The target is a bacterial protein annotated as calpastatin, possibly a single domain of it.

Target sequence: MKDAYNLQRFVDAQQPLFQQVLTELEAGQKRSHWMWFVFPQIQGLGRSDTARHYAITDLDEARAYLQHPVLGPRLEQCAAIIAPQVERSARQIFSSPDDMKLHSSMTLFSIAAPERPVFQKVLDTFFGGERDAMTVNLLSR

Starting minibinder: SADEELREDAEEVQDELEFLREFIERVLKAIEEEEDASEEERERYEELLERFFFDLRKDRRDFKREVEEAAENGVDEEVIREAREVLKAVEDFI

Predicted starting complex, target first:
């Protein structure tokens, strides 16, 4: 079966940038622009064509993303790098508004795969364990 | 609010511009470091760049229309000025 969600769009966008993403997350400071396709959000939050192109349509796509042999491990790796950084806030690492995009993205994937604890760990570290209300609302529609 | 929406849209367009600058640099570096980059790899990068430029041009056009409408509807002048600075930056880049 072919890639029903065109998840290849994420693989392609990440390919020249992913090592830099890891370097910045390990340093505890995001310094370049990559949020849309490294920490994807549920559709309905971003308004630009770029944001809409990299939006996740529903929980089924989020689950497919996590099952993807490249994308799933990459997202878990990124989350695992930042989850233990308790000495910094999400705003200190990502700045505004990317800290809110992180909240939205980790909420989405924690709901999509509650058996993978790393996404909830990010929520625990940076957001008091709370889900992003806008993401929850959009998913319930 | 209309002021808040315009600011958010301006930030998104600015982020697209900065991303595209960075992406071009990363693609050029990846090609330079690859001693035997395949034609398929170069075509893939070319297609990505075309998509990102298309998106930026469309978002700039939509944002310009949004700014003009916001100005007619009395959105705060400082917010309008900031939005026009973003438009100018995108236009200069393109």
């Amino acid at each position: 079966m072919k890639d029903a969600y065109n998840l290849q769009r994420f693989v392609d966008a990440q390919q020249p940038l992913f090592q830099q993403v890891l370097t910045e997350l390990e340093a505890g400071q995001k310094r370049s622009h990559w949020m849309w396709f490294v920490f994807p959000q549920i559709q309905g939050l971003g308004r630009s064509d770029t944001a809409r192109h990299y939006a996740i349509t529903d929980l089924d796509e989020a689950r497919a993303y996590l099952q993807h042999p490249v994308l799933g491990p990459r997202l878990e790796q990124c989350a695992a790098i930042i989850a233990p950084q308790v000495e910094r806030s999400a705003r200190q690492i990502f700045s505004s508004p990317d800290d809110m995009k992180l909240h939205s993205s980790m909420t989405l994937f924690s709901i999509a795969a509650p058996e993978r604890p790393v996404f909830q760990k990010v929520l625990d570290t940076f957001f008091g364990g709370e889900r992003d209300a806008m993401t929850v609302n959009l998913l319930s529609r | 609010s209309a002021d808040e929406e315009l600011r958010e849209d301006a930030e998104e367009v600015q982020d697209e511009l900065e991303f595209l600058r960075e992406f071009i640099e990363r693609v050029l570096k990846a090609i330079e470091e690859e001693e035997d980059a395949s034609e398929e790899e170069r075509e893939r990068y070319e297609e990505l760049l075309e998509r990102f430029f298309f998106d930026l041009r469309k978002d700039r056009r939509d944002f310009k229309r949004e700014v003009e409408e916001a100005a007619e509807n009395g959105v705060d002048e400082e917010v309008i000025r900031e939005a026009r600075e973003v438009l100018k930056a995108v236009e200069d880049f393109i």

All structures and binding effects described here are computed, so however plausible they seem, none has been measured.

The first variant, Y45F in the binder's second helix, scores below the starting design, which serves as the initial reference. Tyr45 rests against Pro16 in a target loop, and phenylalanine keeps that contact while also reaching the target's Gln15. The contacts do not explain why removing the hydroxyl is costly, and the tyrosine stays.

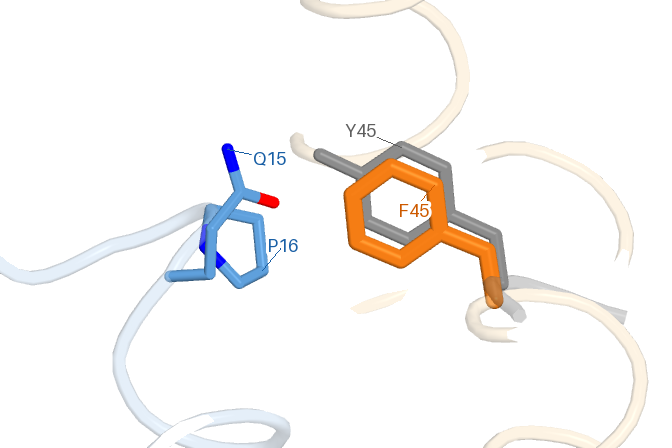
Y45F beside the target's Gln15 and Pro16, with the old side chain in gray, the new one in orange and target residues in blue. Each close-up shows one of several predicted models, with close polar atoms joined by dashes; the text counts only contacts that most of the models share.

E18Y, in the first helix, is predicted to weaken binding. Glutamate and tyrosine both lie against the target's His33, so the ring finds no new partner. A hydrogen bond appears elsewhere, from the binder's Glu41 to the target's Gln15, but evidently does not compensate. His33 may prefer a carboxylate neighbor here.

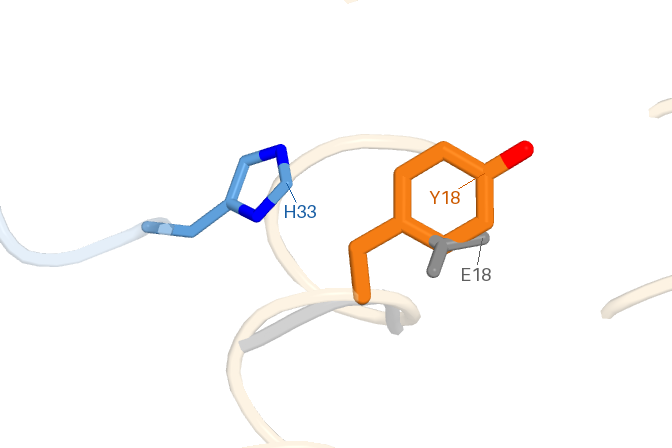
E18Y and the target's His33.

With D59G, the design is a much poorer predicted binder. Asp59, in the second helix, sits against the target's Ser48 and Asp49 and hydrogen-bonds to the backbone of Asp49. Glycine makes no lasting contact, although the binder's Glu16 gains a hydrogen bond to Ser48. The backbone bond seems worth more than the repulsion between the neighboring aspartates costs, and glycine may also loosen the helix.

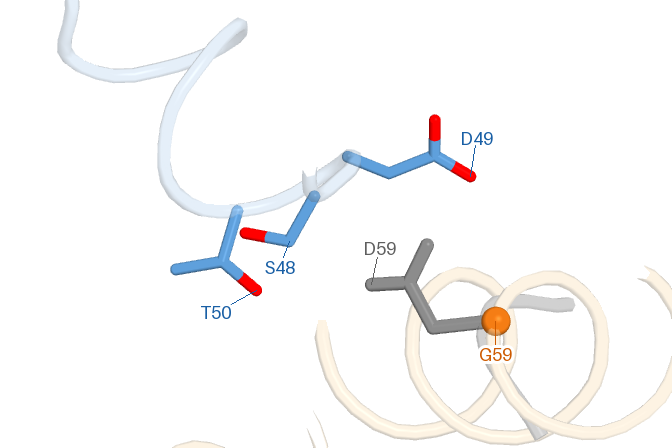
D59G with the target's Ser48, Asp49 and Thr50.

Shortening a first-helix side chain by E22D is expected to reduce affinity sharply. Glu22 lies along the target's Ser32 and His33, hydrogen-bonding to both the backbone and the side chain of the histidine. Aspartate has the same charge but only grazes these residues.

The binder's Glu18 picks up a hydrogen bond to His33, but its Asp15 loses touch with that residue, and its Glu12 loses links to the target's Trp36 and Lys101. Reach appears to matter as well as charge.

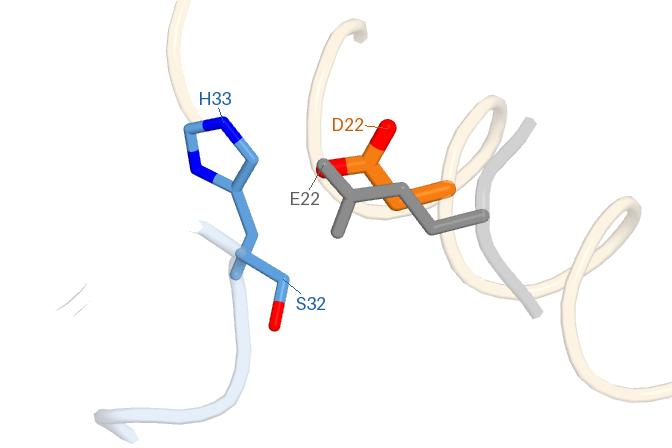
E22D near the target's Ser32 and His33.

The E12Y variant scores far below the reference. Glu12, in the first helix, nestles against the target's Trp36 and Ser48, hydrogen-bonds to both and forms a salt bridge with Lys101. With tyrosine, the binder cannot be placed reliably on the target, so the new contacts are unknown. A bulky, neutral ring is probably a poor match for a site that surrounds a carboxylate with hydrogen-bond donors and positive charge.

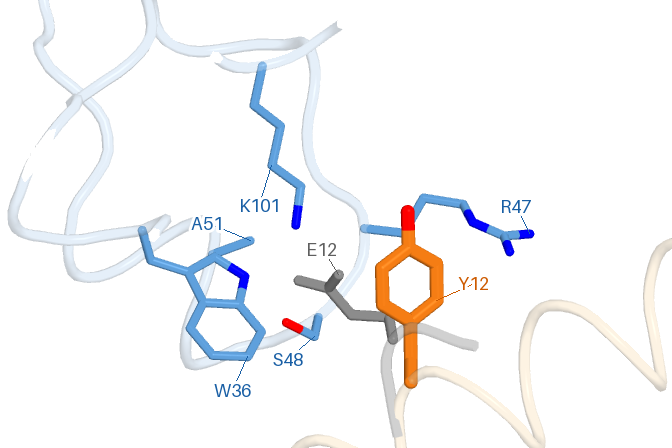
E12Y among the target's Trp36, Arg47, Ser48, Ala51 and Lys101.

D15M is predicted to strengthen binding. Asp15, in the first helix, lies against the target's His33 and Trp36, with its negative charge close to that of the target's Asp98. Methionine keeps the ring contacts, extends to Pro97 and removes the like-charge pairing. A flexible, nonpolar side chain plausibly suits this patch of rings better.

Elsewhere, the binder's Glu8 gains a salt bridge with the target's Arg47, and its Glu18 a hydrogen bond to His33. This variant becomes the reference.

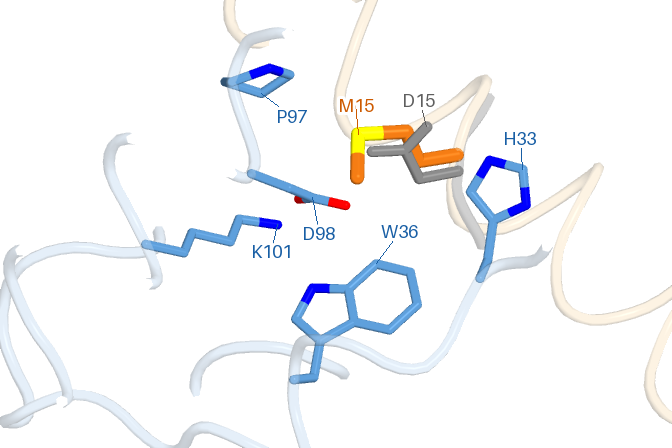
D15M with the target's His33, Trp36, Pro97, Asp98 and Lys101.

L48M, in the second helix, leaves predicted binding essentially unchanged. Leu48 touches the target's Asp12, and methionine adds the adjacent Ala13, while the binder's Glu12 loses some close contact with the target's Trp36. Either nonpolar side chain seems adequate, and leucine is retained.

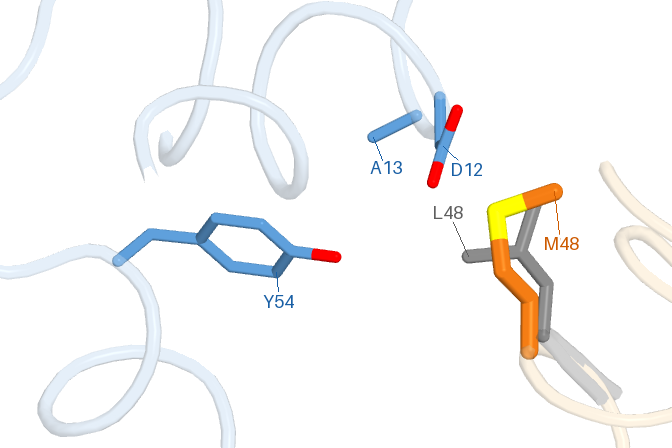
L48M next to the target's Asp12, Ala13 and Tyr54.

Lengthening the binder's Asp59 through D59E is expected to reduce affinity greatly. Glutamate still touches the target's Ser48 and remains near the negative charge of Asp49, but it loses the snug fit against Asp49 and the hydrogen bond to its backbone. The salt bridge from the binder's Glu12 to the target's Lys101 also goes, and new contacts from the binder's Glu16, Val27 and Glu41 do not make up the difference.

Glycine and glutamate both forfeit the backbone bond, which suggests that aspartate's exact length is what counts.

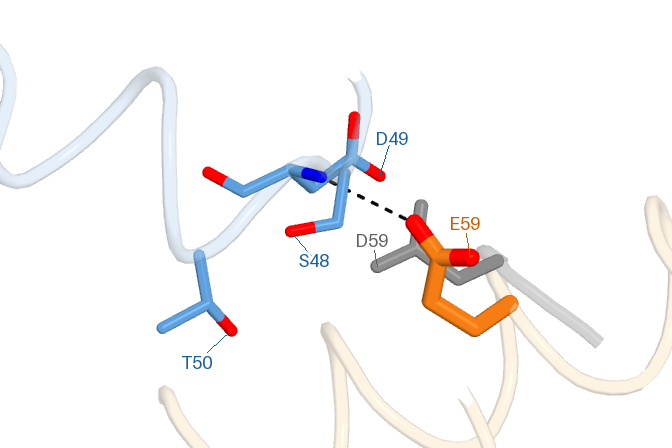
D59E beside the target's Ser48, Asp49 and Thr50.

E16D gives a much poorer predicted binder. Glu16, in the first helix, lies against the target's Trp36 and Thr50 and hydrogen-bonds to the threonine. The aspartate variant yields no trustworthy model of the complex. One likely reason is that the shorter side chain cannot carry its carboxylate as far as Thr50.

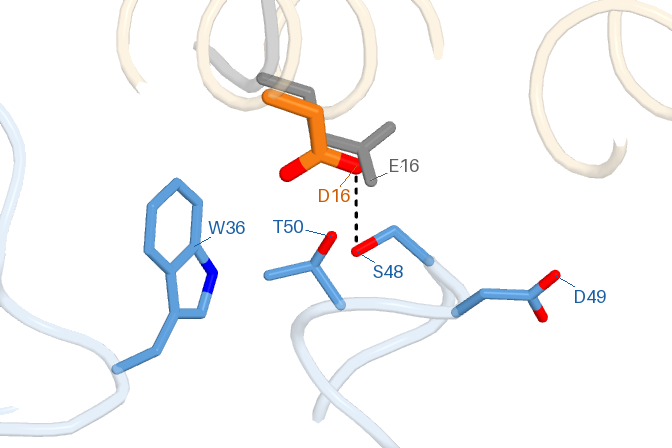
E16D with the target's Trp36, Ser48, Asp49 and Thr50.

E22D, now made in the reference that contains Met15, again scores lower, plainly so though less severely than before. Aspartate merely brushes the target's Ser32, and the hydrogen bonds that Glu22 made to His33 are gone. This time no contacts are lost elsewhere, which may account for the milder penalty.

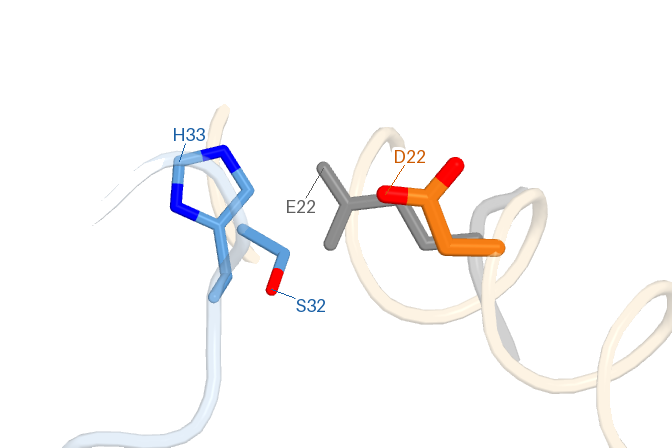
E22D in the Met15 background, with the target's Ser32 and His33.

The first-helix replacement E11A scores about level with the reference. Glu11 has only a glancing contact with the target's Pro97, and alanine has no persistent contact at all. The side chain appears to contribute little at this edge of the interface, and the replacement is not carried forward.

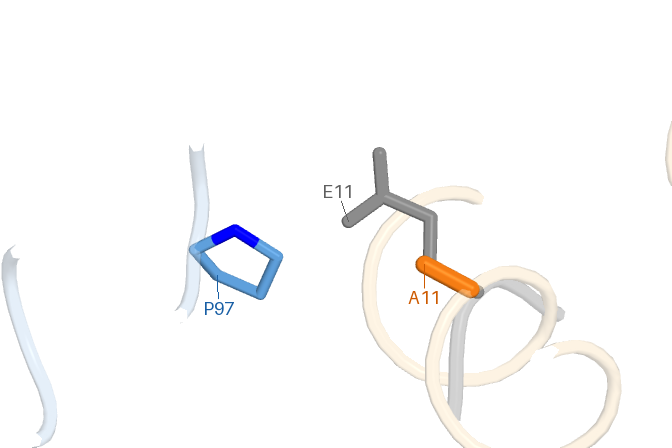
E11A and the target's Pro97.

E16L is predicted to weaken binding substantially. Leucine preserves the contact with the target's Trp36 but loses Thr50, to which its nonpolar side chain cannot hydrogen-bond. Farther along the helix, the binder's Glu22 loses its hold on the side chain of the target's His33. Taken with E16D, this suggests that position 16 needs both glutamate's length and its polar tip.

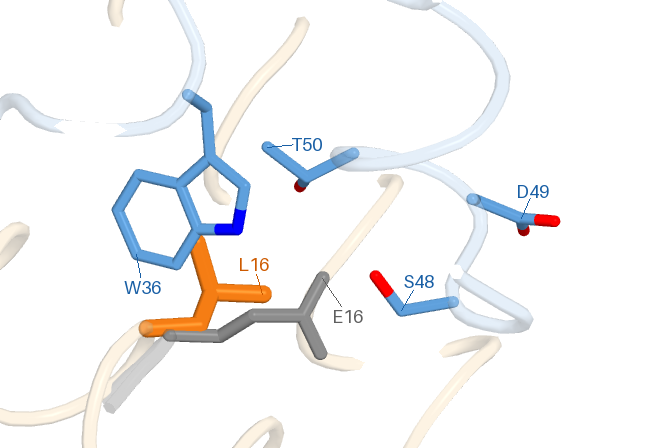
E16L near the target's Trp36, Ser48, Asp49 and Thr50.

Placing histidine at position 22, E22H, makes a far poorer predicted binder. The ring only skims the target's Leu17, Gln20 and Ser32, and none of Glu22's interactions with His33 survive. Histidine can form hydrogen bonds, but its shape apparently does not let it stand in for a carboxylate on a flexible arm.

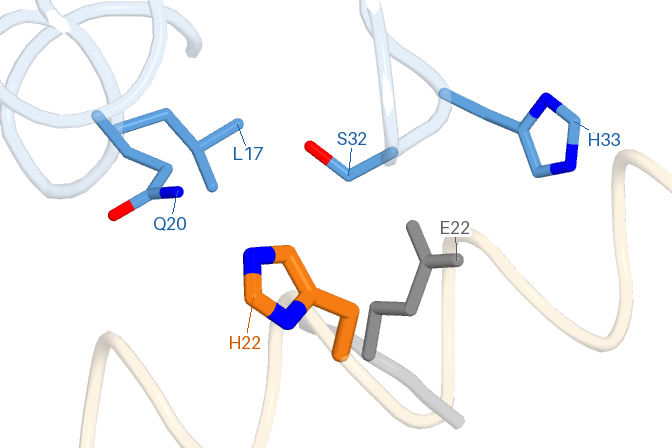
E22H with the target's Leu17, Gln20, Ser32 and His33.

R26A is expected to enhance affinity. Arg26, in the first helix, hydrogen-bonds to the backbone of the target's Pro16 and leans on Leu17. Alanine gives up the bond but fits against both residues, and the binder's Val27 now meets Pro16 too.

A small, helix-favoring side chain may let the binder settle closer to this nonpolar loop, without the cost of immobilizing a long, charged one. The variant, with Met15 and Ala26, becomes the reference.

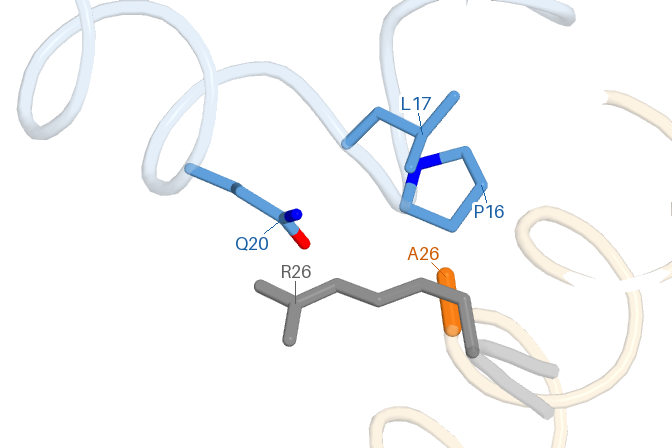
R26A beside the target's Pro16, Leu17 and Gln20.

E5D, near the start of the first helix, makes no appreciable difference to predicted affinity. Glu5 forms a salt bridge with the target's Arg47 in the starting design, but in the current reference it is only marginally in contact, as is aspartate. With so little to lose, side-chain length seems unimportant here, and Glu5 stays.

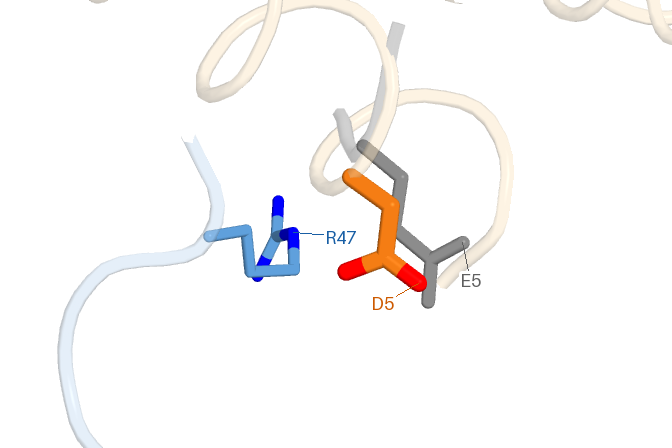
E5D and the target's Arg47.

E22L scores far below the reference. Leucine makes only faint contact with the target's Leu17 and Ser32 and cannot hydrogen-bond to His33. The binder's Phe19 gains a contact with Leu17, which does not offset the loss. Aspartate, histidine and leucine all give up the hydrogen bonds to His33, making that loss the likeliest common cause of their lower scores.

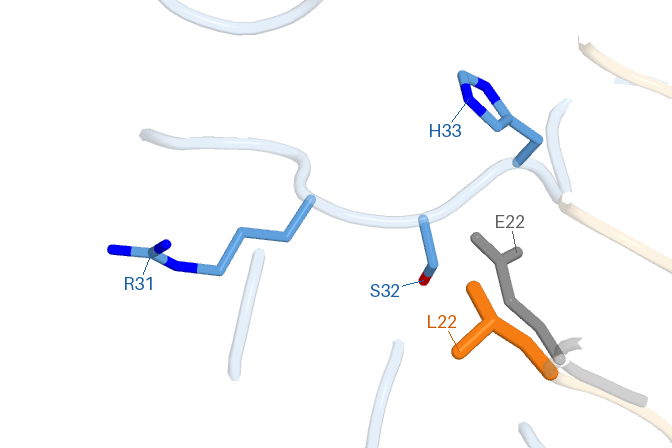
E22L with the target's Arg31, Ser32 and His33.

D55F, in the second helix, is predicted to strengthen binding. Asp55 touches the target's Asp49, putting like charges side by side. Phenylalanine removes that repulsion and spreads across Asp49, Thr50 and His53, and both changes probably help.

The binder's Arg51 loses its hydrogen bond to His53 but stays against it, while its Arg44 gains contact with the target's Asp12. This variant becomes the reference.

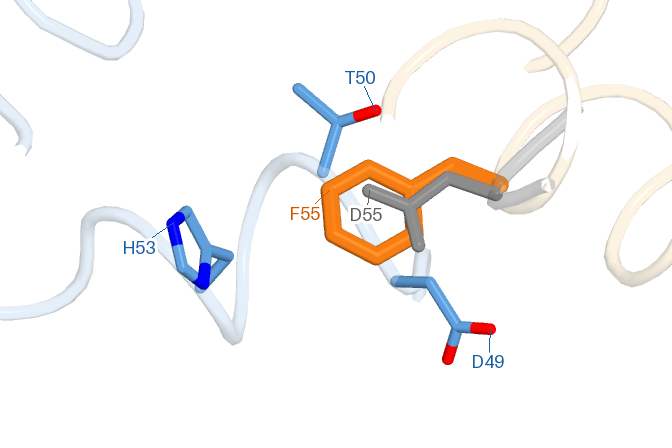
D55F against the target's Asp49, Thr50 and His53.

The best design overall carries D15M, R26A and D55F. It scores far above the starting design, and its interface is modelled with confidence.

Final sequence: SADEELREDAEEVQMELEFLREFIEAVLKAIEEEEDASEEERERYEELLERFFFFLRKDRRDFKREVEEAAENGVDEEVIREAREVLKAVEDFI

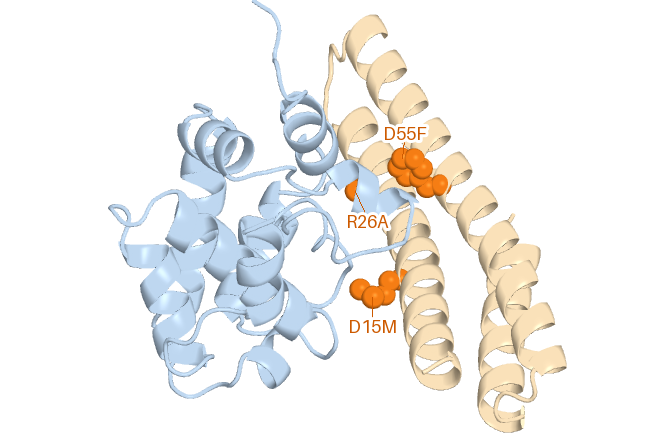
The final complex, with the target in pale blue, the binder in pale orange and the side chains that differ from the start as orange spheres.

For this target, the predictions favor a binder that keeps a set of precisely placed carboxylates. Glu12 engages the target's Trp36, Ser48 and Lys101, Glu16 reaches Thr50, Glu22 holds His33, and Asp59 bonds to the backbone of Asp49. Every replacement tried at these positions lowers predicted affinity, even swaps between aspartate and glutamate. The binder's Glu18 and Tyr45 are also preferred over the alternatives tried, whereas positions 5, 11 and 48 tolerate the replacements made there.

Around these anchors, the predictions favor nonpolar side chains sized to the surface: methionine at binder position 15 against the target's His33, Trp36 and Pro97, alanine at 26 against Pro16 and Leu17, and phenylalanine at 55 over Asp49, Thr50 and His53. The binder's Phe19, Phe23 and Phe52 add nonpolar contact, and its Glu8, Asp9, Arg44 and Lys58 add salt bridges, though none of these was varied.

The features to avoid, on the computed evidence, are a long, charged side chain at position 26, any change in the length or chemistry of an anchor, and an acid beside the target's Asp49 or Asp98 unless, like Asp59, it repays the repulsion with a well-placed hydrogen bond.